Substitutions in a minibinder against a Bacillales flagellar operon protein

The target was a flagellar operon protein from Bacillales, possibly a single domain of it.

Target sequence: MSVRIDQFNHYQPLQPRKQSAKQNVSFGQLLNNELIDQRLKISKHAQERLNQRQITLSDEEWSSIERKVGEARQMGVNDSLVLVSDAALIINAKNNTVITAMDREEAKTQIFTNINGTIIMD

Starting binder sequence: SPPPPYKYAVFFHIDFLFPDGEKKPVILIVLFPSKERAEKIAEKIKEKAKKKGLTIEDVMEIIDD

Structure prediction before any mutation:
Amino acid sequence: MSVRIDQFNHYQPLQPRKQSAKQNVSFGQLLNNELIDQRLKISKHAQERLNQRQITLSDEEWSSIERKVGEARQMGVNDSLVLVSDAALIINAKNNTVITAMDREEAKTQIFTNINGTIIMD
Amino acid sequence: SPPPPYKYAVFFHIDFLFPDGEKKPVILIVLFPSKERAEKIAEKIKEKAKKKGLTIEDVMEIIDD
Repeated sequence: MSVRIDQFNHYQPLQPRKQSAKQNVSFGQLLNNELIDQRLKISKHAQERLNQRQITLSDEEWSSIERKVGEARQMGVNDSLVLVSDAALIINAKNNTVITAMDREEAKTQIFTNINGTIIMD
Repeated sequence: SPPPPYKYAVFFHIDFLFPDGEKKPVILIVLFPSKERAEKIAEKIKEKAKKKGLTIEDVMEIIDD
């Protein structure tokens, strides 16, 4: 039996070898996510800076960044600055490319002015 | 698609001073696990930005507090 039984609510109390059915559904979603993830590019310069600064982001953090940069791109934005943990990333949204990365020490001198609008995205 | 670990983002339309001296409009994206945290921090960033320009570190400090 490959399918787990729910203790309280089970539509299929017998659990024959159906582990593959659940994995097949997830497999299709996994393939689509791999294609989407391959679209976020990291420039050679940015990768070198990430390595030198020992900045490590999880796969989930990268996926979140790609999704939100995609949302910013749909709003017609060319460049994005993403803040995560102790790092700042500059991303060209048109090219879907991380151009560079900064750690917290480097961020001390990077200045922005004027906040012209604020949107909270789900 | 898999759910992201950060469900919410705050997008700020800012003017960013690049190292070549060019000031350009940019979207600042800050990621948050909750809406309440995002709203609280967004208001603090806006309040402090009214007084002076901010560095990226200034924003990171606000996020940390």

All structures and binding outcomes here were predicted by computation, and none was measured.

Trial 1. Phe16→Trp/Leu28→Ile/Ile29→Asn gave a predicted loss against the starting binder. In its two strands, Phe16 and Leu28 had rested on target Leu81, while Ile29 had lain against target Val69 and Val82. The variant docked differently, with Trp16 and Ile28 at target Thr118 and the Asn29 backbone paired with target Thr118 and Ile120. Reshaping this greasy surface and adding a polar amide may have undermined the original fit. The starting binder remained the working design.

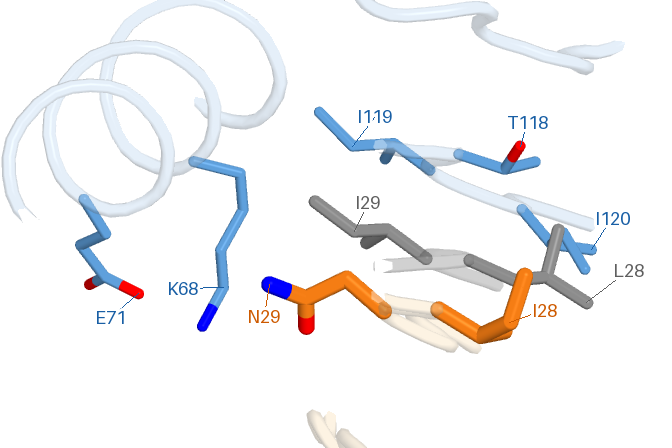
Ile29→Asn and Leu28→Ile near target Lys68, Thr118 and Ile120, with the old binder laid onto the new pose (old side chains gray, new ones orange, target residues blue). These views use one predicted model apiece and draw its polar contacts as dashes; the description keeps to bonds found in a majority of the models.

Trial 2. Val26→Met/Ile56→Val produced a predicted gain. On the second strand, Val26 had reached only target Asp79, whereas the longer, flexible methionine also met target Ser80, Leu81 and Ile90. In the second helix, the smaller Val56 gave up target Leu81, Leu83, Ala88 and Met102, kept Ala107 and Gln110, and picked up Phe112. Either change could have improved the nonpolar fit, and both entered the working design.

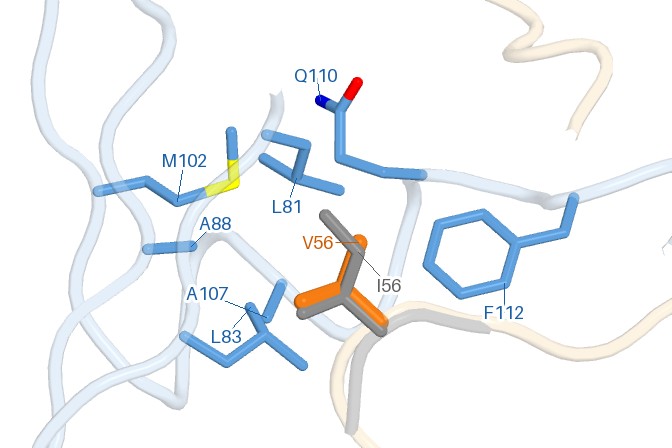
Ile56→Val among target Leu81, Leu83, Ala107, Gln110 and Phe112.

Trial 3. A further predicted gain came with Pro4→Ser/His13→Asn/Asp15→Gln. Loop position 4 had no steady target contact before or after. On the first strand, Asn13 kept the backbone hydrogen bond to target Asn116 but dropped that to Gly117. Gln15 stayed paired with target Thr113 and lost its hydrogen bonding to Asn114. Neutral amides plausibly suit this polar loop, though the contacts did not explain the gain. All three substitutions were carried forward.

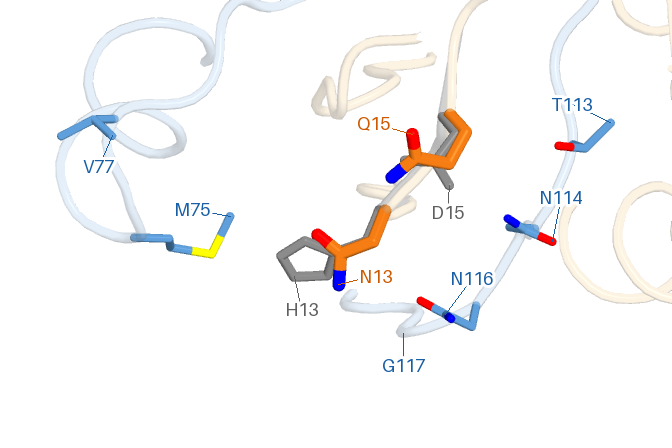
His13→Asn and Asp15→Gln beside target Thr113, Asn114, Asn116 and Gly117.

Trial 4. Ala9→Tyr/Val56→Trp brought a large predicted loss. Tyr9, on the first strand, hydrogen-bonded to target Glu71 but lacked the backbone pairing that alanine had made with target Met121. Trp56 reached target Leu81 and Lys108 while losing its backbone bond to target Gln110. The bulky rings may have pried the backbones apart, and neither was kept.

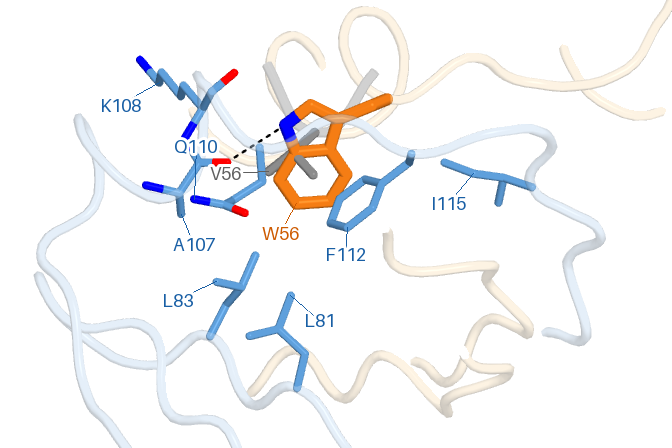
Val56→Trp near target Leu81, Lys108, Gln110 and Phe112, with the old binder laid onto the new pose.

Trial 5. With Ala9→Ile/Gln15→Tyr/Glu57→Val, the predicted loss was large. The variant could not be placed reliably, so its new contacts were unknown. Ala9 and Gln15 had paired with the backbone of target Met121 and Thr113, and Glu57, in the second helix, had lain against target Lys108. Crowding at the strand or removal of an acid beside a lysine could have contributed. The working design stood.

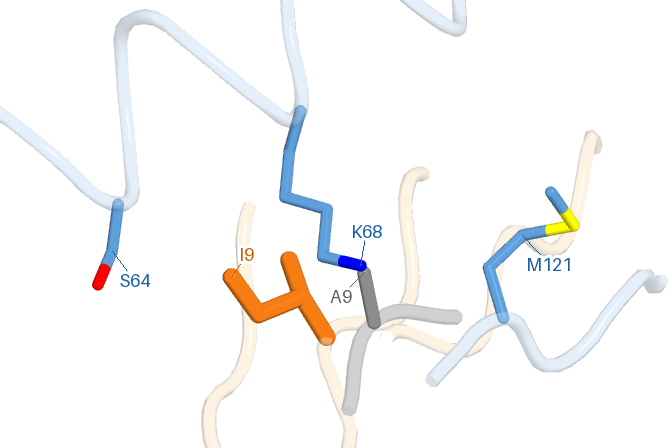
Ala9→Ile near target Ser64, Lys68 and Met121, with the variant laid onto the earlier design's pose.

Trial 6. Phe11→Tyr/Gln15→Glu/Ile27→Leu registered a predicted loss. On the first strand, Phe11 had nestled among target Ala72, Met75, Ile119 and Met121. Tyr11 hydrogen-bonded to target Glu71 and the Lys68 backbone but slipped off Ala72. Glu15 added bonding to target Thr113 and Asn114, and Leu27, on the second strand, traded target Asn78 for Val77. The new polar bonds may not have repaid the cost of burying polar groups. The set was dropped.

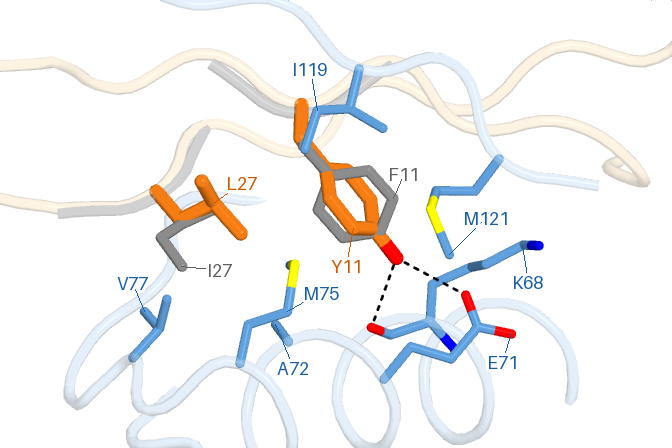
Phe11→Tyr and Ile27→Leu among target Lys68, Glu71, Ala72, Met75 and Val77.

Trial 7. Ile27→Leu/Leu28→Tyr/Ala38→Val led to a large predicted loss, with no dependable binding arrangement. Ile27 had paired with target Asp79 and Leu81, and Ala38, in the first helix, had only grazed target Ile120. Leu28 had sat against target Leu81, Leu83 and Phe112, a nonpolar patch that might poorly accommodate a large ring bearing a hydroxyl. The cause was not isolated, and nothing was retained.

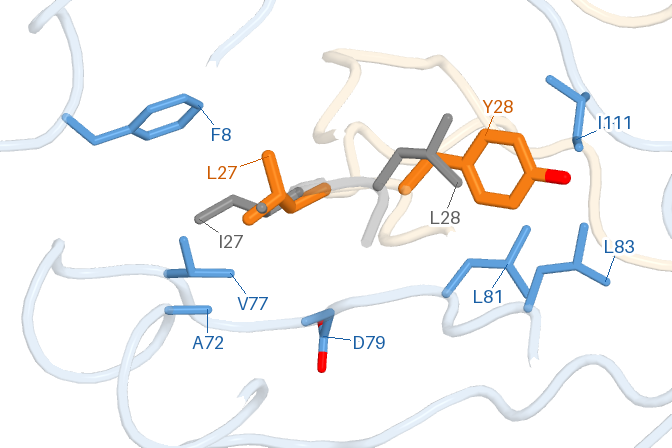
Ile27→Leu and Leu28→Tyr with target Phe8, Ala72, Val77, Leu81 and Leu83.

Trial 8. The result of Pro5→Ser/Ile14→Phe was a large predicted loss. Loop position 5 merely brushed the target either way. On the first strand, Phe14 extended the isoleucine's contact with target Phe112 to Leu81 and Ile115, but binder Phe16 and Met26 both came off target Leu81. The ring may have displaced its neighbors, or serine may have loosened the loop. The working design was unchanged.

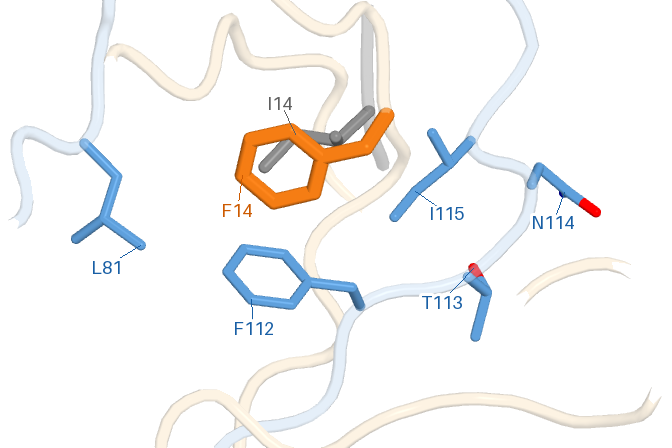
Ile14→Phe against target Leu81, Phe112 and Ile115.

Trial 9. Phe16→Ala/Ile27→Leu/Ala38→Asn also showed a large predicted loss. Phe16 had covered target Leu81, Gln110 and Phe112, whereas alanine only skimmed target Ile111 and Phe112. Leu27 kept its strand pairing and reached target Met75 and Val77. Asn38 made little contact, and neighboring binder Glu39 left target Ile120. A gap left by the missing ring seemed the likeliest cause, and the variant was set aside.

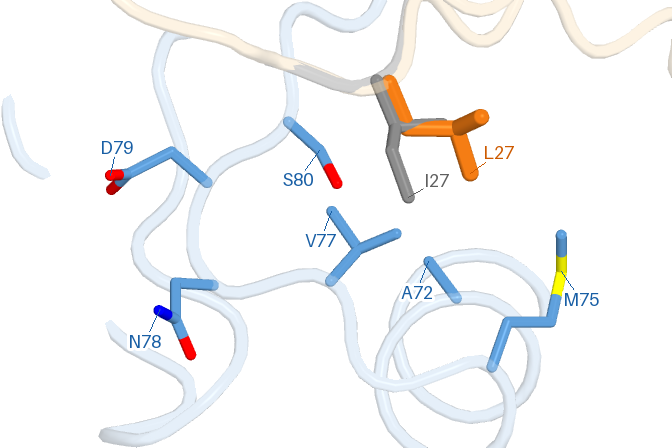
Ile27→Leu near target Ala72, Met75, Val77 and Asn78.

Trial 10. Phe12→Met/Leu17→Ile/Ile27→Leu yielded a predicted gain. On the first strand, Met12 preserved the contacts with target Ile115 and Thr118, and Ile17 those with target Ile111. Leu27 exchanged target Ala72 and Asn78 for Val77 with its backbone pairing intact. Elsewhere, binder Lys24 formed a salt bridge with target Asp79, and binder Asn13 added a hydrogen bond to target Asn116. Isoleucine's preference for strands may have helped, but no substitution could be credited alone. All three joined the working design, suggesting that Leu27 had not driven the earlier losses.

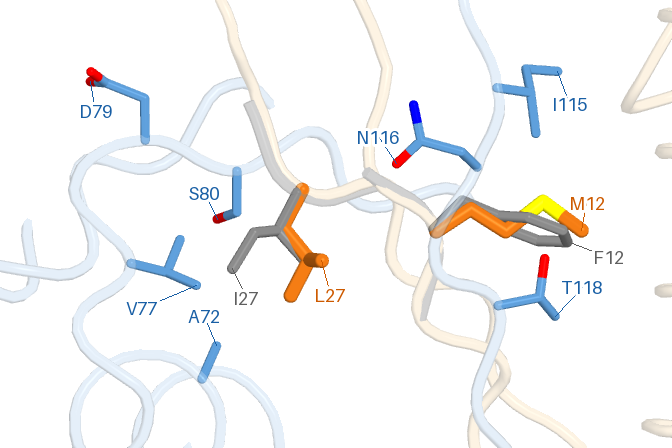
Ile27→Leu and Phe12→Met with target Ala72, Val77, Ile115 and Thr118.

Trial 11. A large predicted loss followed Ala9→Tyr/Phe11→Leu/Ile45→Val. As in trial 4, Tyr9 bonded to target Glu71 and forfeited the backbone pairing with target Met121. Leu11 kept target Met75 but no longer reached Lys68, Ala72 or Met121. In the first helix, Val45 lost a faint contact with target Ile115. This end of the first strand probably became overfilled at one position and underfilled at the other. None was adopted.

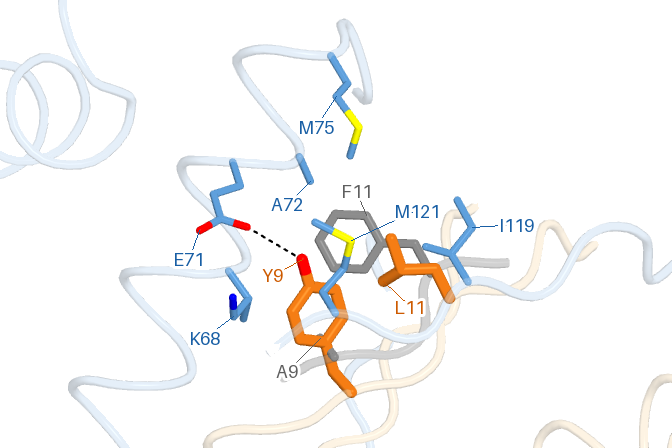
Phe11→Leu and Ala9→Tyr among target Lys68, Glu71, Ala72, Met75 and Met121.

Trial 12. Arg37→Lys/Glu57→Asp/Met60→Phe caused a large predicted loss, and the binder shifted. Position 37, in the first helix, stayed clear of the target. Glu57 had formed a salt bridge with target Arg104 and contacted Ala107 and Lys108, but the shorter aspartate held none of these. Met60 had lain against target Ala87, Arg104 and Ala107, whereas Phe60 met target Leu14 instead. The second helix appeared to need long, flexible side chains here, and the working design kept them.

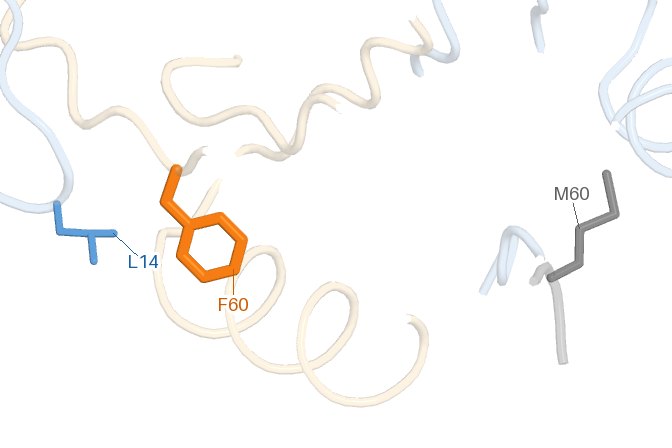
Met60→Phe beside target Leu14, with the old binder laid onto the new pose.

Trial 13. For Leu54→Ile/Val59→Leu, the predicted loss was large. Ile54, in the loop before the second helix, retained its contact and backbone pairing with target Phe112. Leu59, within that helix, still met target Leu83 and Phe112. These unchanged partners offered no explanation, although binder Asn13 and Gln15 lost contacts with target Asn116 and Asn114. Altered branching or bulk may have nudged the first strand. Both substitutions were discarded.

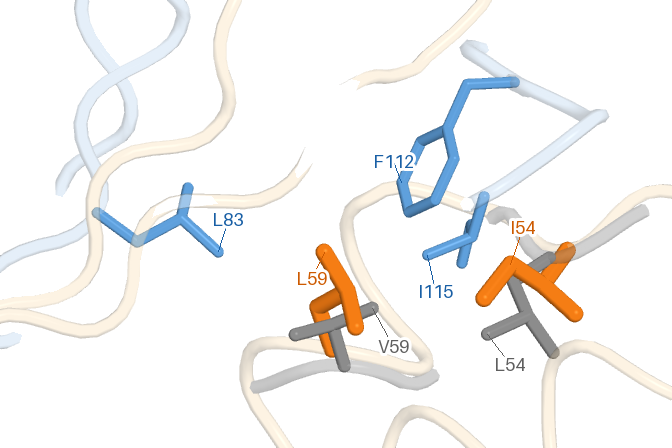
Leu54→Ile and Val59→Leu near target Leu83, Phe112 and Ile115.

Trial 14. Tyr6→Leu/Ile17→Phe/Pro19→Val came out as a large predicted loss. Leu6, in the opening loop, stayed against target Glu61 and Ser64. Phe17 still touched target Ile111 but lost the backbone bond to it. Loop residue Pro19 had rested on target Gln110, while valine only brushed target Ile90. The end of the first strand may have frayed once the rigid proline was replaced. The working design stayed as it was.

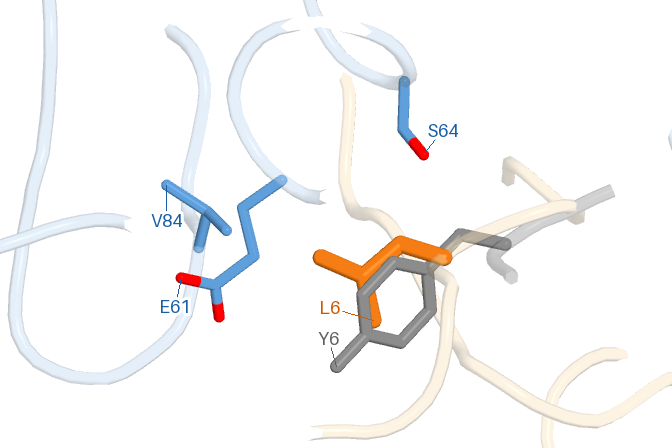
Tyr6→Leu near target Glu61, Ser64 and Val84.

Trial 15. Leu28→Met/Met60→His/Asp64→Gln resulted in a large predicted loss and left the binder's placement uncertain. Leu28 had contacted target Leu81 and Leu83, and Met60 had sat by target Ala87 and Ala107, where a polar ring might fit poorly. Asp64, in the second helix, had lain near the like-charged target Asp86 but also bridged to target Arg104, so glutamine would remove an attraction along with a repulsion. None was carried forward.

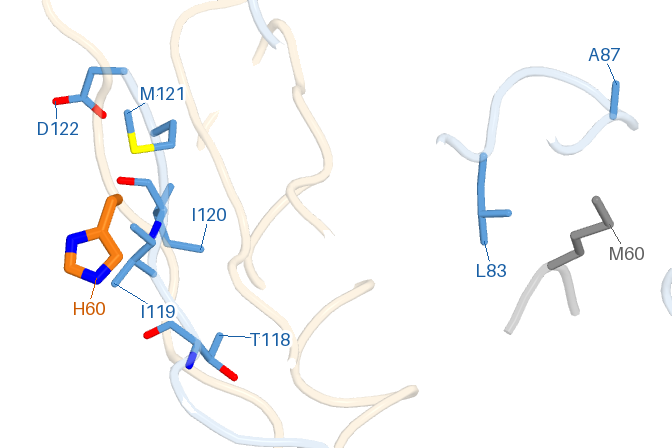
Met60→His with target Leu83, Ala87, Ile120 and Met121, the variant laid onto the earlier design's pose.

Trial 16. Ala9→Trp/Ile29→Met/Ala38→Ile ended in a large predicted loss. Trp9 kept its backbone pairing with target Met121 and spread onto target Ser64, Ile65 and Val82. Met29 added target Lys68, and Ile38 remained against target Ile120. However, binder Pro5, Tyr6 and Lys7 lost their respective contacts with target Glu60, Ser64 and Lys68. The added bulk may have pushed the opening loop off the target helix. The variant was not kept.

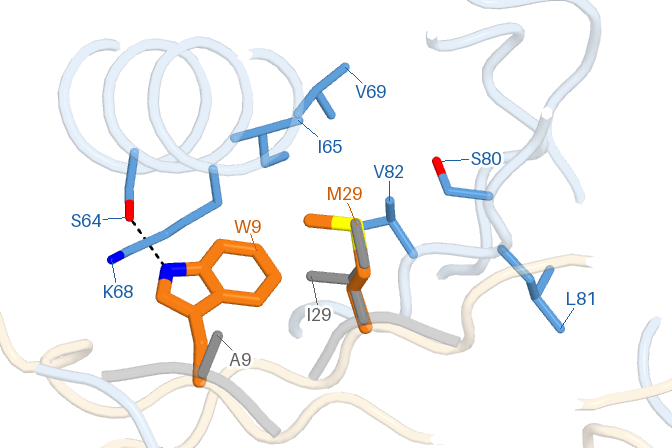
Ile29→Met and Ala9→Trp among target Ser64, Ile65, Lys68, Val69 and Val82.

Trial 17. Phe16→Lys/Leu54→Ile gave a large predicted loss, and no trustworthy complex emerged. Phe16 had lain against target Leu81, Ile90 and Gln110, a largely nonpolar site where a charge would be costly to bury. Leu54 had contacted target Phe112, and because Ile54 also appeared in the loss of trial 13, the lysine could not take sole blame. Neither was retained.

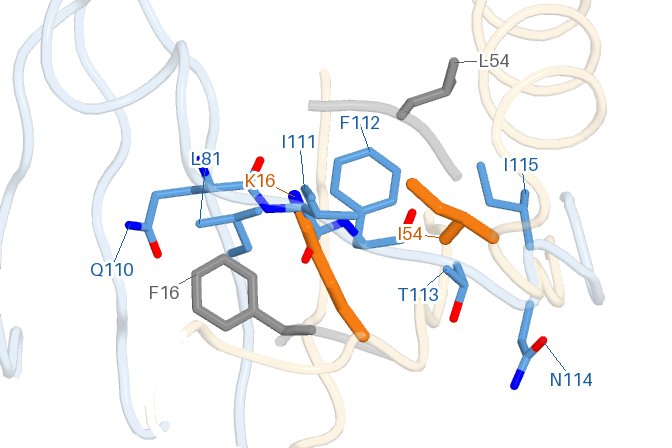
Phe16→Lys and Leu54→Ile near target Leu81, Gln110 and Phe112, with the variant laid onto the earlier design's pose.

Trial 18. Under Lys46→Arg/Glu57→Asp, predicted binding suffered a large loss, again without a reliable placement. Lys46, in the first helix, had scarcely reached target Thr118, whereas Glu57 had been engaged with target Arg104, Ala107 and Lys108. Together with trial 12, this suggested that the acid's reach mattered as well as its charge, though an effect of Arg46 was not excluded. The working design held.

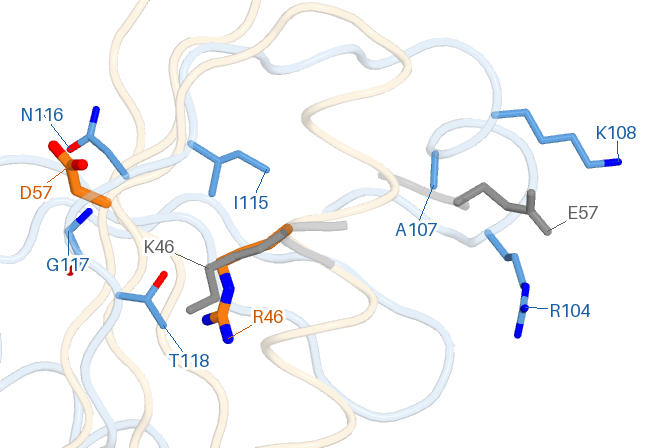
Glu57→Asp and Lys46→Arg near target Arg104, Ala107, Lys108 and Thr118, with the variant laid onto the earlier design's pose.

Trial 19. Leu54→Ile/Met60→Phe produced a large predicted loss, with the binder's position unresolved. Leu54 had paired with target Phe112, and Met60 had fitted among target Ala87, Arg104 and Ala107. Branching beside the backbone and a rigid ring could each have disturbed the seating of the second helix. Both substitutions had appeared in earlier losses, never alone, and both were dropped.

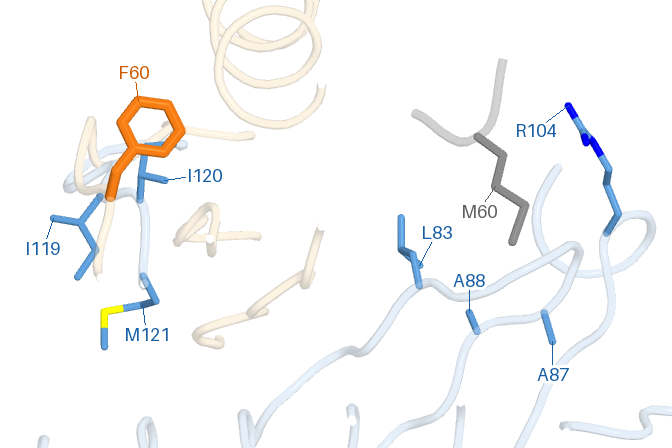
Met60→Phe with target Leu83, Ala87, Ala88 and Arg104, the variant laid onto the earlier design's pose.

The best design was the working design from trial 10, carrying Pro4→Ser/Phe12→Met/His13→Asn/Asp15→Gln/Leu17→Ile/Val26→Met/Ile27→Leu/Ile56→Val. It showed a large predicted gain over the starting binder, and its interface was modelled with confidence.

Final binder sequence: SPPSPYKYAVFMNIQFIFPDGEKKPMLLIVLFPSKERAEKIAEKIKEKAKKKGLTVEDVMEIIDD

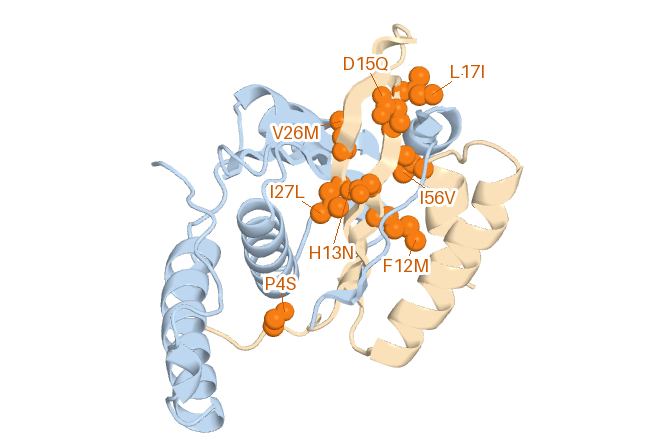
The final complex, with the target pale blue, the binder pale orange and side chains that differ from the start as orange spheres.

Because substitutions came in groups, the preferences at single positions remained inferences. The predictions favored a binder whose first strand paired with the target backbone between Ile111 and Met121, and whose second paired with target Asp79, Leu81 and Leu83. On the binder's first strand, they favored a small Ala9, phenylalanines at 11 and 16, aliphatic side chains at 12, 14 and 17, and neutral amides at 13 and 15 facing the polar target loop. On the second, they favored nonpolar Met26, Leu27, Leu28 and Ile29, with Lys24 opposite target Asp79.

In and just before the binder's second helix, the predictions favored Leu54 and compact valines at 56 and 59 against target Phe112, a flexible Met60, and the acids Glu57 and Asp64 at target Arg104. They weighed against extra bulk at binder positions 9, 14 and 56, replacing Phe11, Phe16 or Leu28, isoleucine at 54, a shorter side chain at 57 and rings at 60. Added contacts often accompanied predicted losses when backbone pairing or neighboring contacts gave way.